Target, an IS110 family transposase: MTGGAKQLVKAELERQLKALERSIANLEKAIKAIVNKDRELSRKNRLAQTVSGIGPVLSSELIAHTDGFTRFNTPRQLVCYVGAAPFEKTSGSSVRGKTSTSSFANKRLKSLLRLAALSAVRVQGDLRDYYLRKIAEGKRPIVVLNNVAGKIIHHLWAVIASGKPYKPHLHLS

Starting design, a 63-residue minibinder: SPKLRKIEIAYIKLYILRRKIRRLRRRIRNDTEGRIAEFIAATRRNQDEHARIAREIAAIARM

Backbone model:
């Protein structure tokens, strides 16, 4: 292929990339509009974001994939659903029998929670203090980060259940 | 609830689109010898996908 033909193909591929990025942006805007127009979804969305490590993206996806936090009866069930617990221990929950849609959401939430845990330990606060203490005790970083992800979910559960913003310095144990 | 299900489906579509973008970016970065046949096929698939997404966005916005 000539250099001119290679540039034309590359230019078209980049045009296609920009079109996909616009489609993503438009879909994200539509989701945000739906959440913002619903009083209860908007309230839960704001409450969730008070938890260290939870940003707008993770909050909205948690709301969507947990049916507004109504799919689970215990925080442990949610931790297992999002993959923050050991793979062989689901506490006897039936969560793993969910539809292909649930399996898809499970993988997405697991990825987002890993990023949330990394973000949470990079800023001053109770989760960073927990992380550093466990490292000093000789725990492996990947194990401690998985525990941080679990703590984020427990904090989120407490916030949604109480209806009150997260108070970071009072929830470490 | 119908509203939350629509949002859930929209997030699944976002995941699929983001995977397509990652693959396309890798092709642009790594492929210095793009092929005309691959270009035509990719263009057709993406045009069909954009038309479908545009209809879905309109449907979501009119709930």
């Amino acid at each position: 292929m000539t250099g001119g033909a290679k540039q034309l193909v590359k230019a078209e591929l980049e045009r296609q990339l920009k079109a996909l990025e616009r489609s993503i942006a438009n879909l994200e805007k539509a989701i945000k509009a739906i959440v913002n127009k619903d009083r209860e979804l908007s309230r839960k969305n704001r409450l969730a974001q008070t938890v260290s490590g939870i940003g707008p993206v993770l909050s909205s996806e948690l709301i969507a994939h947990t049916d507004g936090f109504t799919r689970f009866n215990t925080p442990r069930q949610l931790v297992c659903y999002v993959g923050a617990a050991p793979f062989e221990k689901t506490s006897g929950s039936s969560v793993r029998g969910k539809t292909s849609t649930s399996s898809f959401a499970n993988k997405r939430l697991k990825s987002l929670l890993r990023l949330a845990a990394l973000s949470a330990v990079r800023v001053q606060g109770d989760l960073r203090d927990y992380y550093l203490r466990k490292i000093a005790e000789g725990k492996r970083p990947i194990v401690v980060l998985n525990n941080v992800a679990g703590k984020i979910i427990h904090h989120l559960w407490a916030v949604i259940a109480s209806g009150k913003p997260y108070k970071p310095h009072l929830h470490l144990s | 609830s119908p509203k939350l299900r629509k949002i859930e489906i929209a997030y699944i579509k976002l995941y699929i689109l983001r995977r397509k973008i990652r693959r396309l970016r890798r092709r642009i970065r790594n492929d210095t010898e793009g092929r005309i046949a691959e270009f035509i096929a990719a263009t057709r698939r993406n045009q069909d996908e954009h038309a479908r997404i545009a209809r879905e966005i309109a449907a979501i916005a009119r709930m």

The site follows a target helix whose hydrophobic stripe, Leu13, Leu17, Leu20, Ile24, Leu27, Ile31 and Ile34, is bordered by Glu14, Glu21 and Glu28. It extends to patches around target Ala64 and Phe104. The binder's first helix makes most of the contacts, and a loop leads into a second helix that runs back along the stripe.

All structures here are computed, and every shift in binding is a prediction that no experiment has checked. Below, target residues are always introduced as such, and all others belong to the binder. Each step starts from the incumbent, the best design so far.

## Step 1: L4V

With L4V, near the start of the first helix, predicted affinity is higher. Leu4 rests against target Leu41 and Asp67. The shorter valine keeps both and adds target Ala64, suggesting a closer fit in this pose. The change is carried forward.

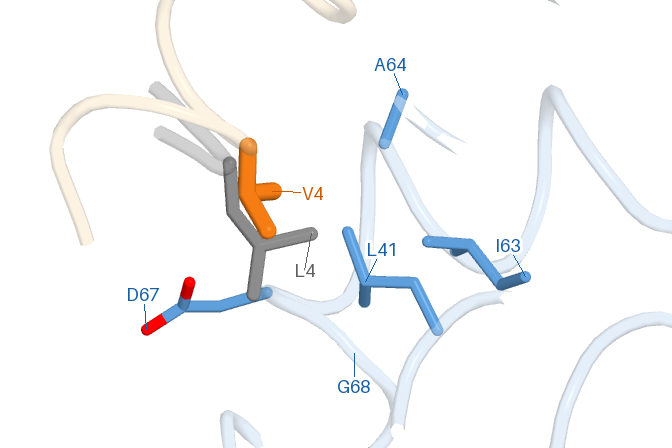
L4V beside target Leu41, Ala64 and Asp67, with the old side chain gray, the new one orange and target residues blue. Each close-up shows one of several predicted models, with close polar atoms joined by dashes; the description keeps to bonds found in a majority of the models.

## Step 2: Y15L and L24Y

The first-helix pair Y15L and L24Y is predicted to bind worse. In the incumbent, Tyr15 lies against target Phe104, and Leu24 against target Leu13, Gln16 and Leu17. The variant cannot be placed reliably, so its contacts are unknown and neither change can be singled out.

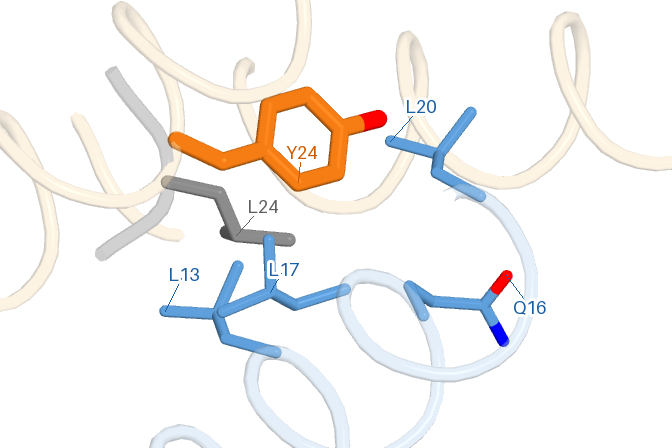
L24Y with target Leu13, Gln16, Leu17 and Leu20.

## Step 3: E8Y and I12V

Together, E8Y and I12V leave predicted affinity about level. Tyr8 keeps the glutamate's contact with target Ala64 and adds target His65, while shortening Ile12 loses target Phe104. A gain and a loss along the first helix may cancel. The incumbent stays.

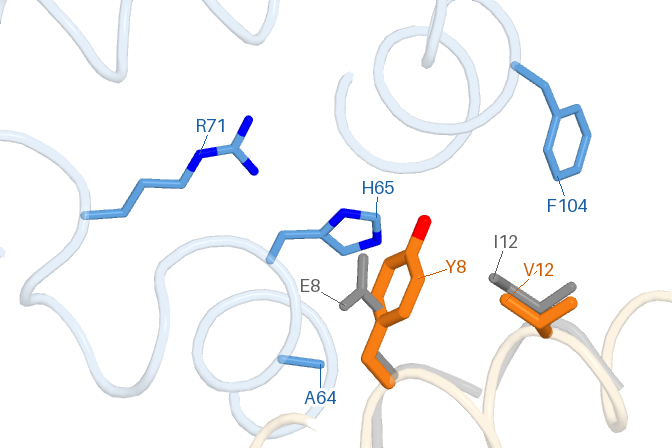
E8Y and I12V with target Ala64, His65, Arg71 and Phe104.

## Step 4: I7A and I57V

With I7A and I57V, one in each helix, the design is predicted to bind far better and becomes the incumbent. Ile7 sits against target Ile31, Ile34 and Ala64, whereas Ala7 only grazes target Ile31 and Val35. Val57 meets target Leu27 and Ile31, where Ile57 has no stable partner.

The pose shifts, bringing Tyr11 to target Glu28 and Arg18 to target Ile24. Less bulk may let both helices settle onto the stripe, but the credit belongs to the pair.

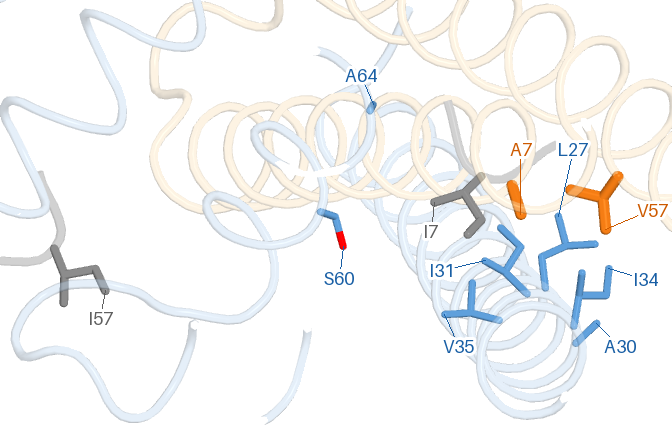
I7A and I57V with target Leu27, Ile31, Ile34, Val35 and Ala64.

## Step 5: R25Y and A61G

Predicted binding hardly moves with R25Y and A61G, and neither is kept. Tyr25 gives up the arginine's salt bridges to target Glu14 and Glu21 but still lies along target Glu14, Leu17 and Lys18. Removing a positive charge beside that lysine may compensate. Position 61 brushes target Ile34 either way.

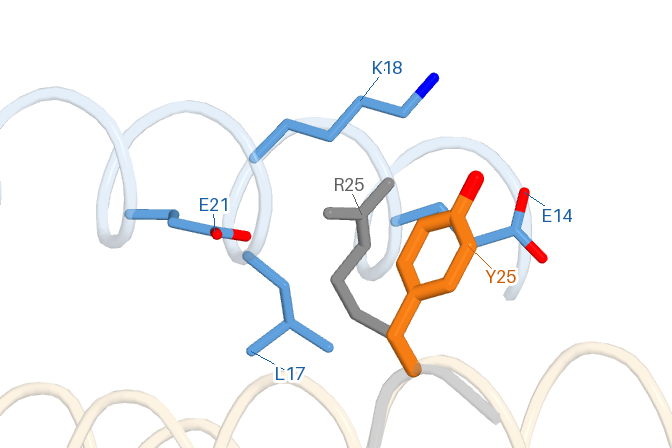
R25Y with target Glu14, Leu17, Lys18 and Glu21.

## Step 6: R25V

R25V makes predicted affinity far lower. Valine loses both salt bridges and touches only target Leu17 and Leu20 in a shifted pose. Since the tyrosine variant holds level without those bridges, reach across the target helix probably matters more here than charge alone.

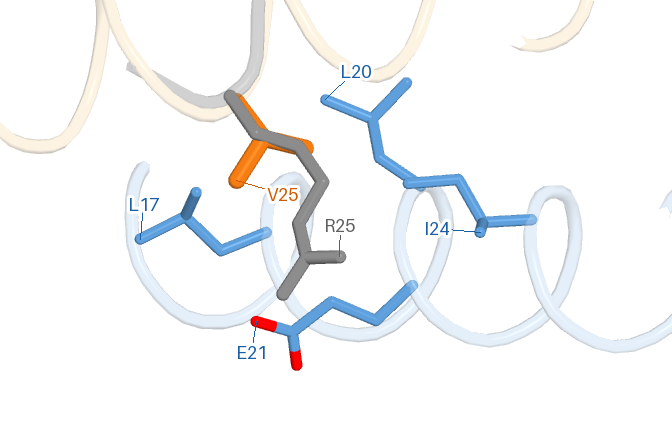
R25V with target Leu17, Leu20, Glu21 and Ile24, the old binder overlaid on the new pose.

## Step 7: G34S

The loop change G34S is predicted to bind far worse. Gly34 only skims target Lys6, and serine holds no lasting contact. Yet the pose shifts, undoing the Tyr11 and Arg18 contacts gained in step 4. Glycine may permit a backbone turn that positions the helices.

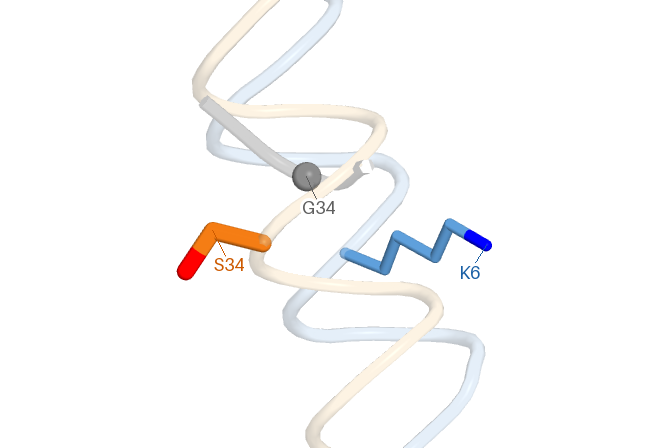
G34S near target Lys6.

## Step 8: I16Q

Predicted affinity is far lower after I16Q, in the first helix. Neither side chain consistently touches the target, so direct contacts do not explain this. The binder loses the same contacts as in step 7, perhaps because isoleucine supports its own fold.

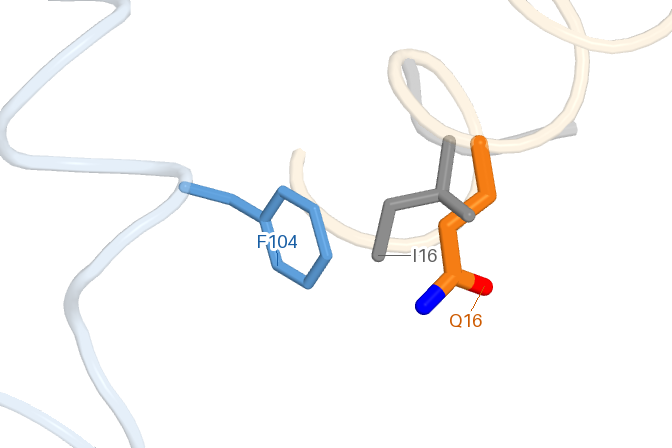
I16Q near target Phe104, the old binder overlaid on the new pose.

## Step 9: I21E

With I21E, the design is predicted to bind far worse. Ile21 covers target Leu17, Leu20 and Glu21. The new glutamate touches target Ile24 instead and brings its negative charge near target Glu21. The pose shifts, and Arg25 loses its salt bridge to target Glu14. Repulsion and lost hydrophobic packing probably both contribute.

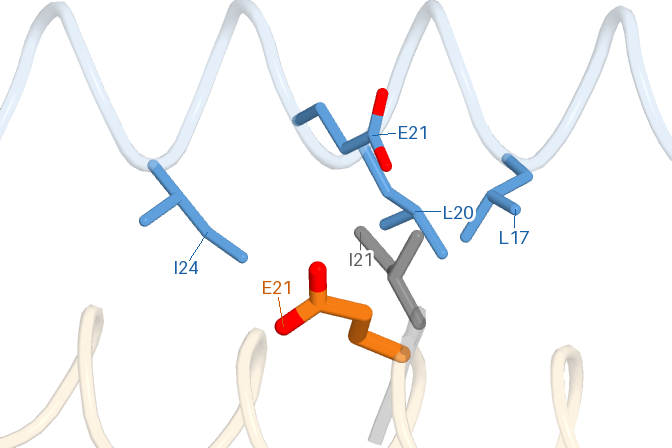
I21E with target Leu17, Leu20, Glu21 and Ile24.

## Step 10: E33R

E33R reverses a loop charge, and predicted affinity is far lower. Neither residue has a persistent target partner, but the pose again shifts, losing contacts gained in step 4. The cause is unclear, though an altered loop shape is plausible.

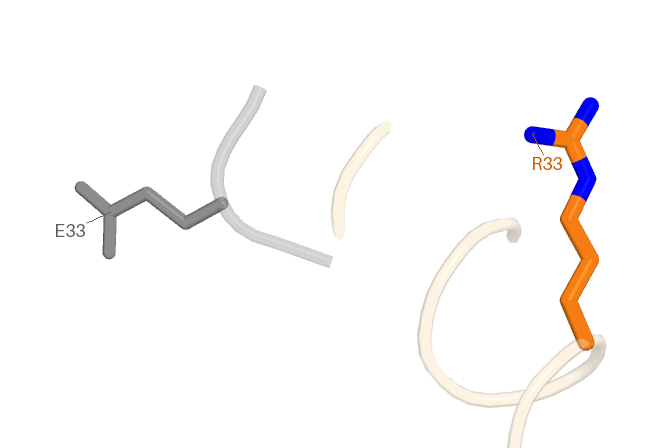
E33R, the old binder overlaid on the new pose, with no target residue near enough to draw.

## Step 11: V4L

V4L restores the original leucine and is predicted to bind better, giving a new incumbent. In the current pose, Val4 touches only target Asp38, whereas leucine reaches target Val35, Leu41 and Asp67. Ile12 also gains target Ala105.

The preference of step 1 has reversed, probably because step 4 moved the binder. The side chain length that suits a position can depend on the pose.

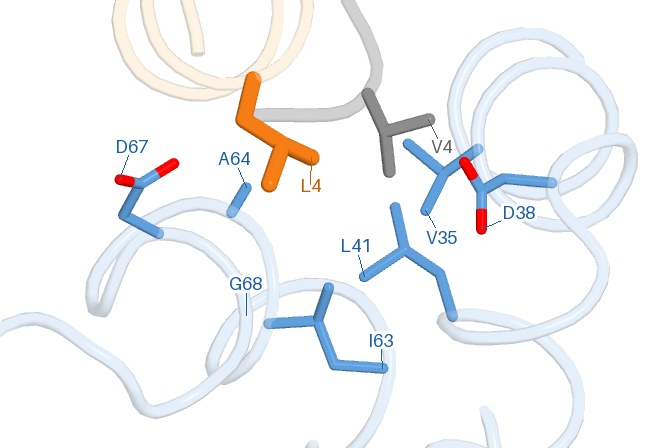
V4L with target Val35, Asp38, Leu41 and Asp67.

## Step 12: A54F

A54F, in the second helix, leaves predicted affinity essentially unchanged. Both side chains meet target Leu27, and His50 gains a hydrogen bond to target Ser23. The ring seems to fit without finding another partner, and the incumbent keeps alanine.

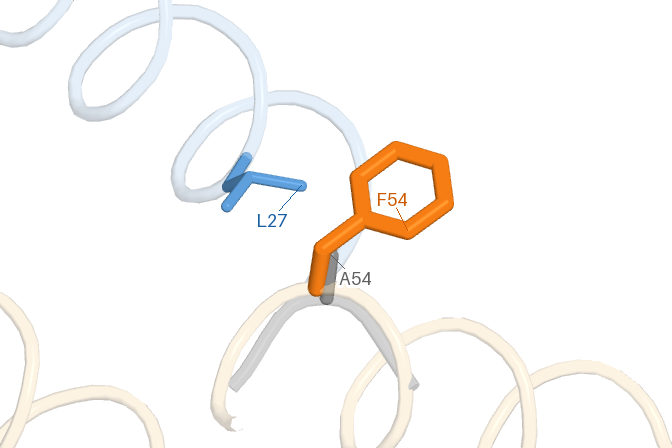
A54F beside target Leu27.

## Step 13: I12H

Predicted affinity is lower with I12H. Ile12 nestles among target His65, Thr101 and Ala105, while histidine contacts only target Phe104. The flat, more polar ring seems to fill this patch less well.

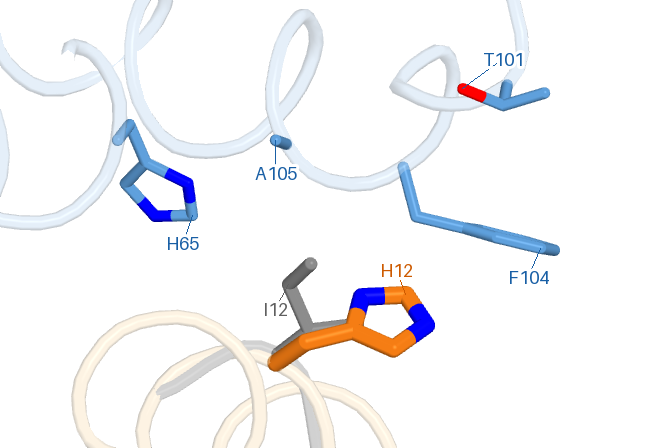
I12H with target His65, Thr101, Phe104 and Ala105.

## Step 14: A54I

The A54I variant is predicted to bind far worse. Position 54 loses target Leu27, and Ile60 loses target Ile34. Size alone is an unlikely cause, since phenylalanine is tolerated. Isoleucine branches next to the backbone, which may disturb how the second helix sits.

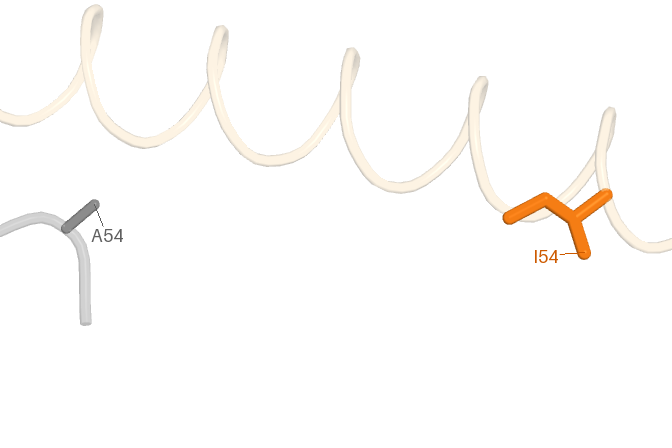
A54I, the old binder overlaid on the new pose, with no target residue in drawing range.

## Step 15: Y11F

Y11F removes a hydroxyl from the first helix, and predicted affinity is far lower. Tyr11 lies among target Glu28, Ile31, Glu61 and Ala64 and hydrogen-bonds to target Ser60. Phenylalanine keeps most of this packing but loses the hydrogen bond and target Glu28. The hydroxyl probably anchors the ring.

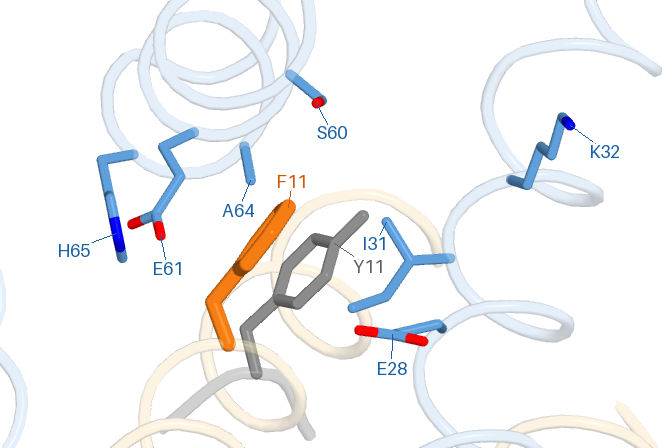
Y11F with target Glu28, Ile31, Ser60, Glu61 and Ala64.

## Step 16: H50L

H50L, in the second helix, is predicted to bind worse. Leucine keeps target Leu20 and Leu27 but trades target Ser23 for Ile24. Farther off, Leu4 loses target Leu41 and Asp67. Histidine may better suit this partly polar edge of the stripe.

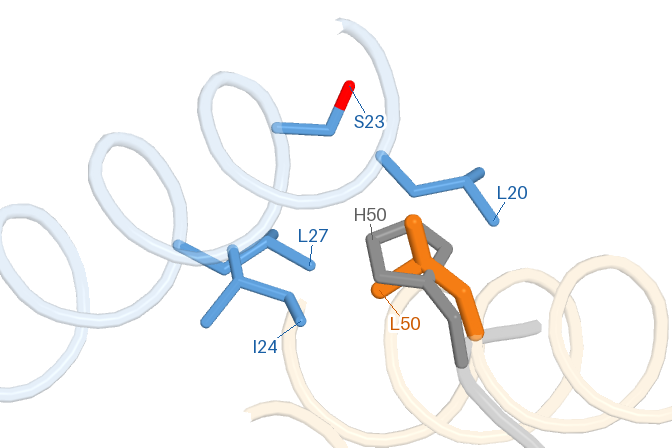
H50L with target Leu20, Ser23, Ile24 and Leu27.

## Step 17: I36L

With I36L, early in the second helix, predicted binding is about the same. Both isomers contact target Met1, Lys6, Val9 and Lys10, so branching seems to matter little here. The incumbent stays.

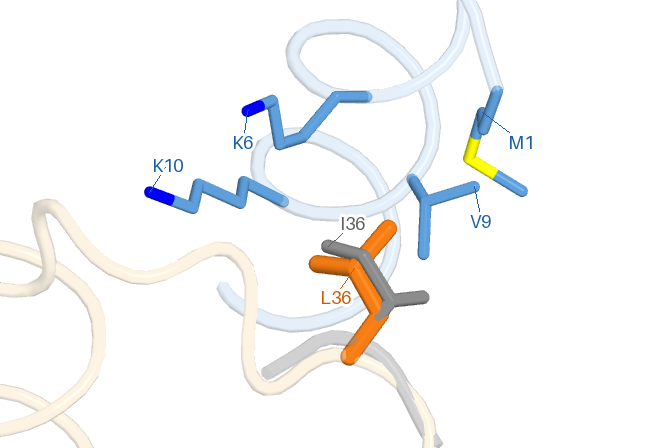
I36L with target Met1, Lys6, Val9 and Lys10.

## Step 18: L4H

Predicted affinity is far lower with L4H. Histidine leaves the leucine's partners, target Val35, Leu41 and Asp67, for target Ile34 and Asp38. The pose shifts, and Glu8 loses target Ala64 and His65. A polar ring appears ill suited to a spot where aliphatic side chains fit.

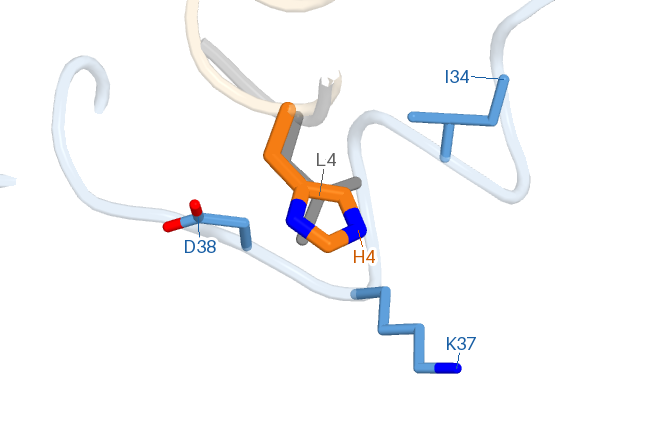
L4H with target Ile34, Lys37 and Asp38, the old binder overlaid on the new pose.

## Step 19: N46D

N46D, in the second helix, is predicted to bind far worse. Asn46 lightly touches target Leu20, and aspartate has no stable contact. Elsewhere, Leu4, Tyr11 and Ile12 lose target Val35, Glu28 and His65, respectively. The added charge may act indirectly, as local contacts do not explain so large an effect.

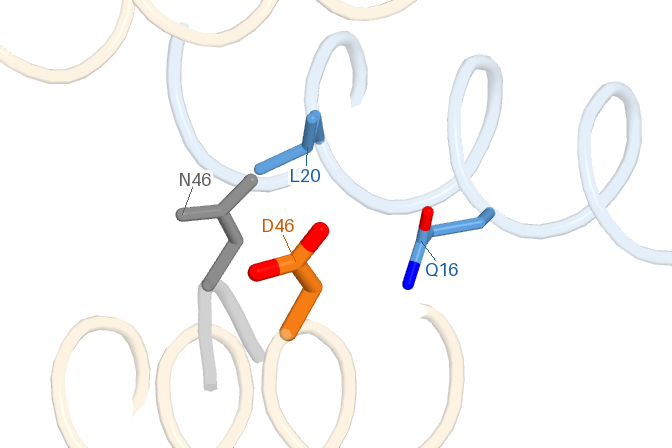
N46D near target Gln16 and Leu20.

## The final design

The best design overall comes from step 11: SPKLRKAEIAYIKLYILRRKIRRLRRRIRNDTEGRIAEFIAATRRNQDEHARIAREVAAIARM

It differs from the start only by I7A and I57V, yet is predicted to bind far better, with a confidently modelled interface.

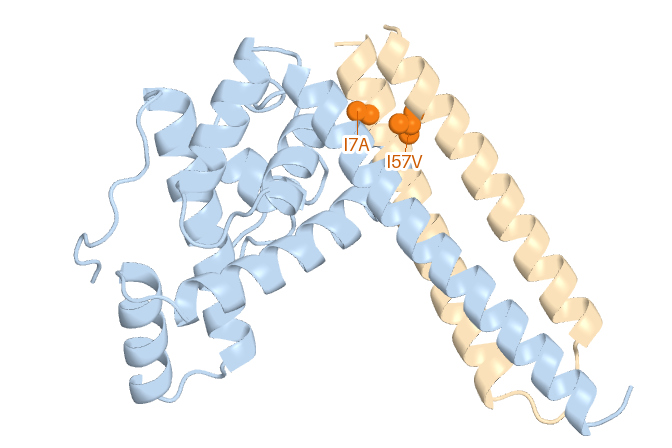
The final complex, target pale blue and binder pale orange, with the side chains changed by I7A and I57V as orange spheres.

## What this target wants

The predictions favor hydrophobic cover along the target's stripe, supplied here by Leu14, Leu17, Ile21, Ala54 and Val57, with a small Ala7 accompanying Val57. In the resulting pose, they favor leucine at position 4, isoleucine at 12 and tyrosine at 11, its hydroxyl reaching target Ser60. Along the edges, Arg18 pairs with target Glu28, position 25 appears to need a long side chain such as arginine or tyrosine, and histidine is preferred to leucine at 50.

The predictions disfavor an acid at position 21, histidine at 4 or 12, valine at 25 and isoleucine at 54. They also favor keeping Ile16, Glu33, Gly34 and Asn46: although these residues touch the target little or not at all, the replacement tried at each makes predicted affinity far lower.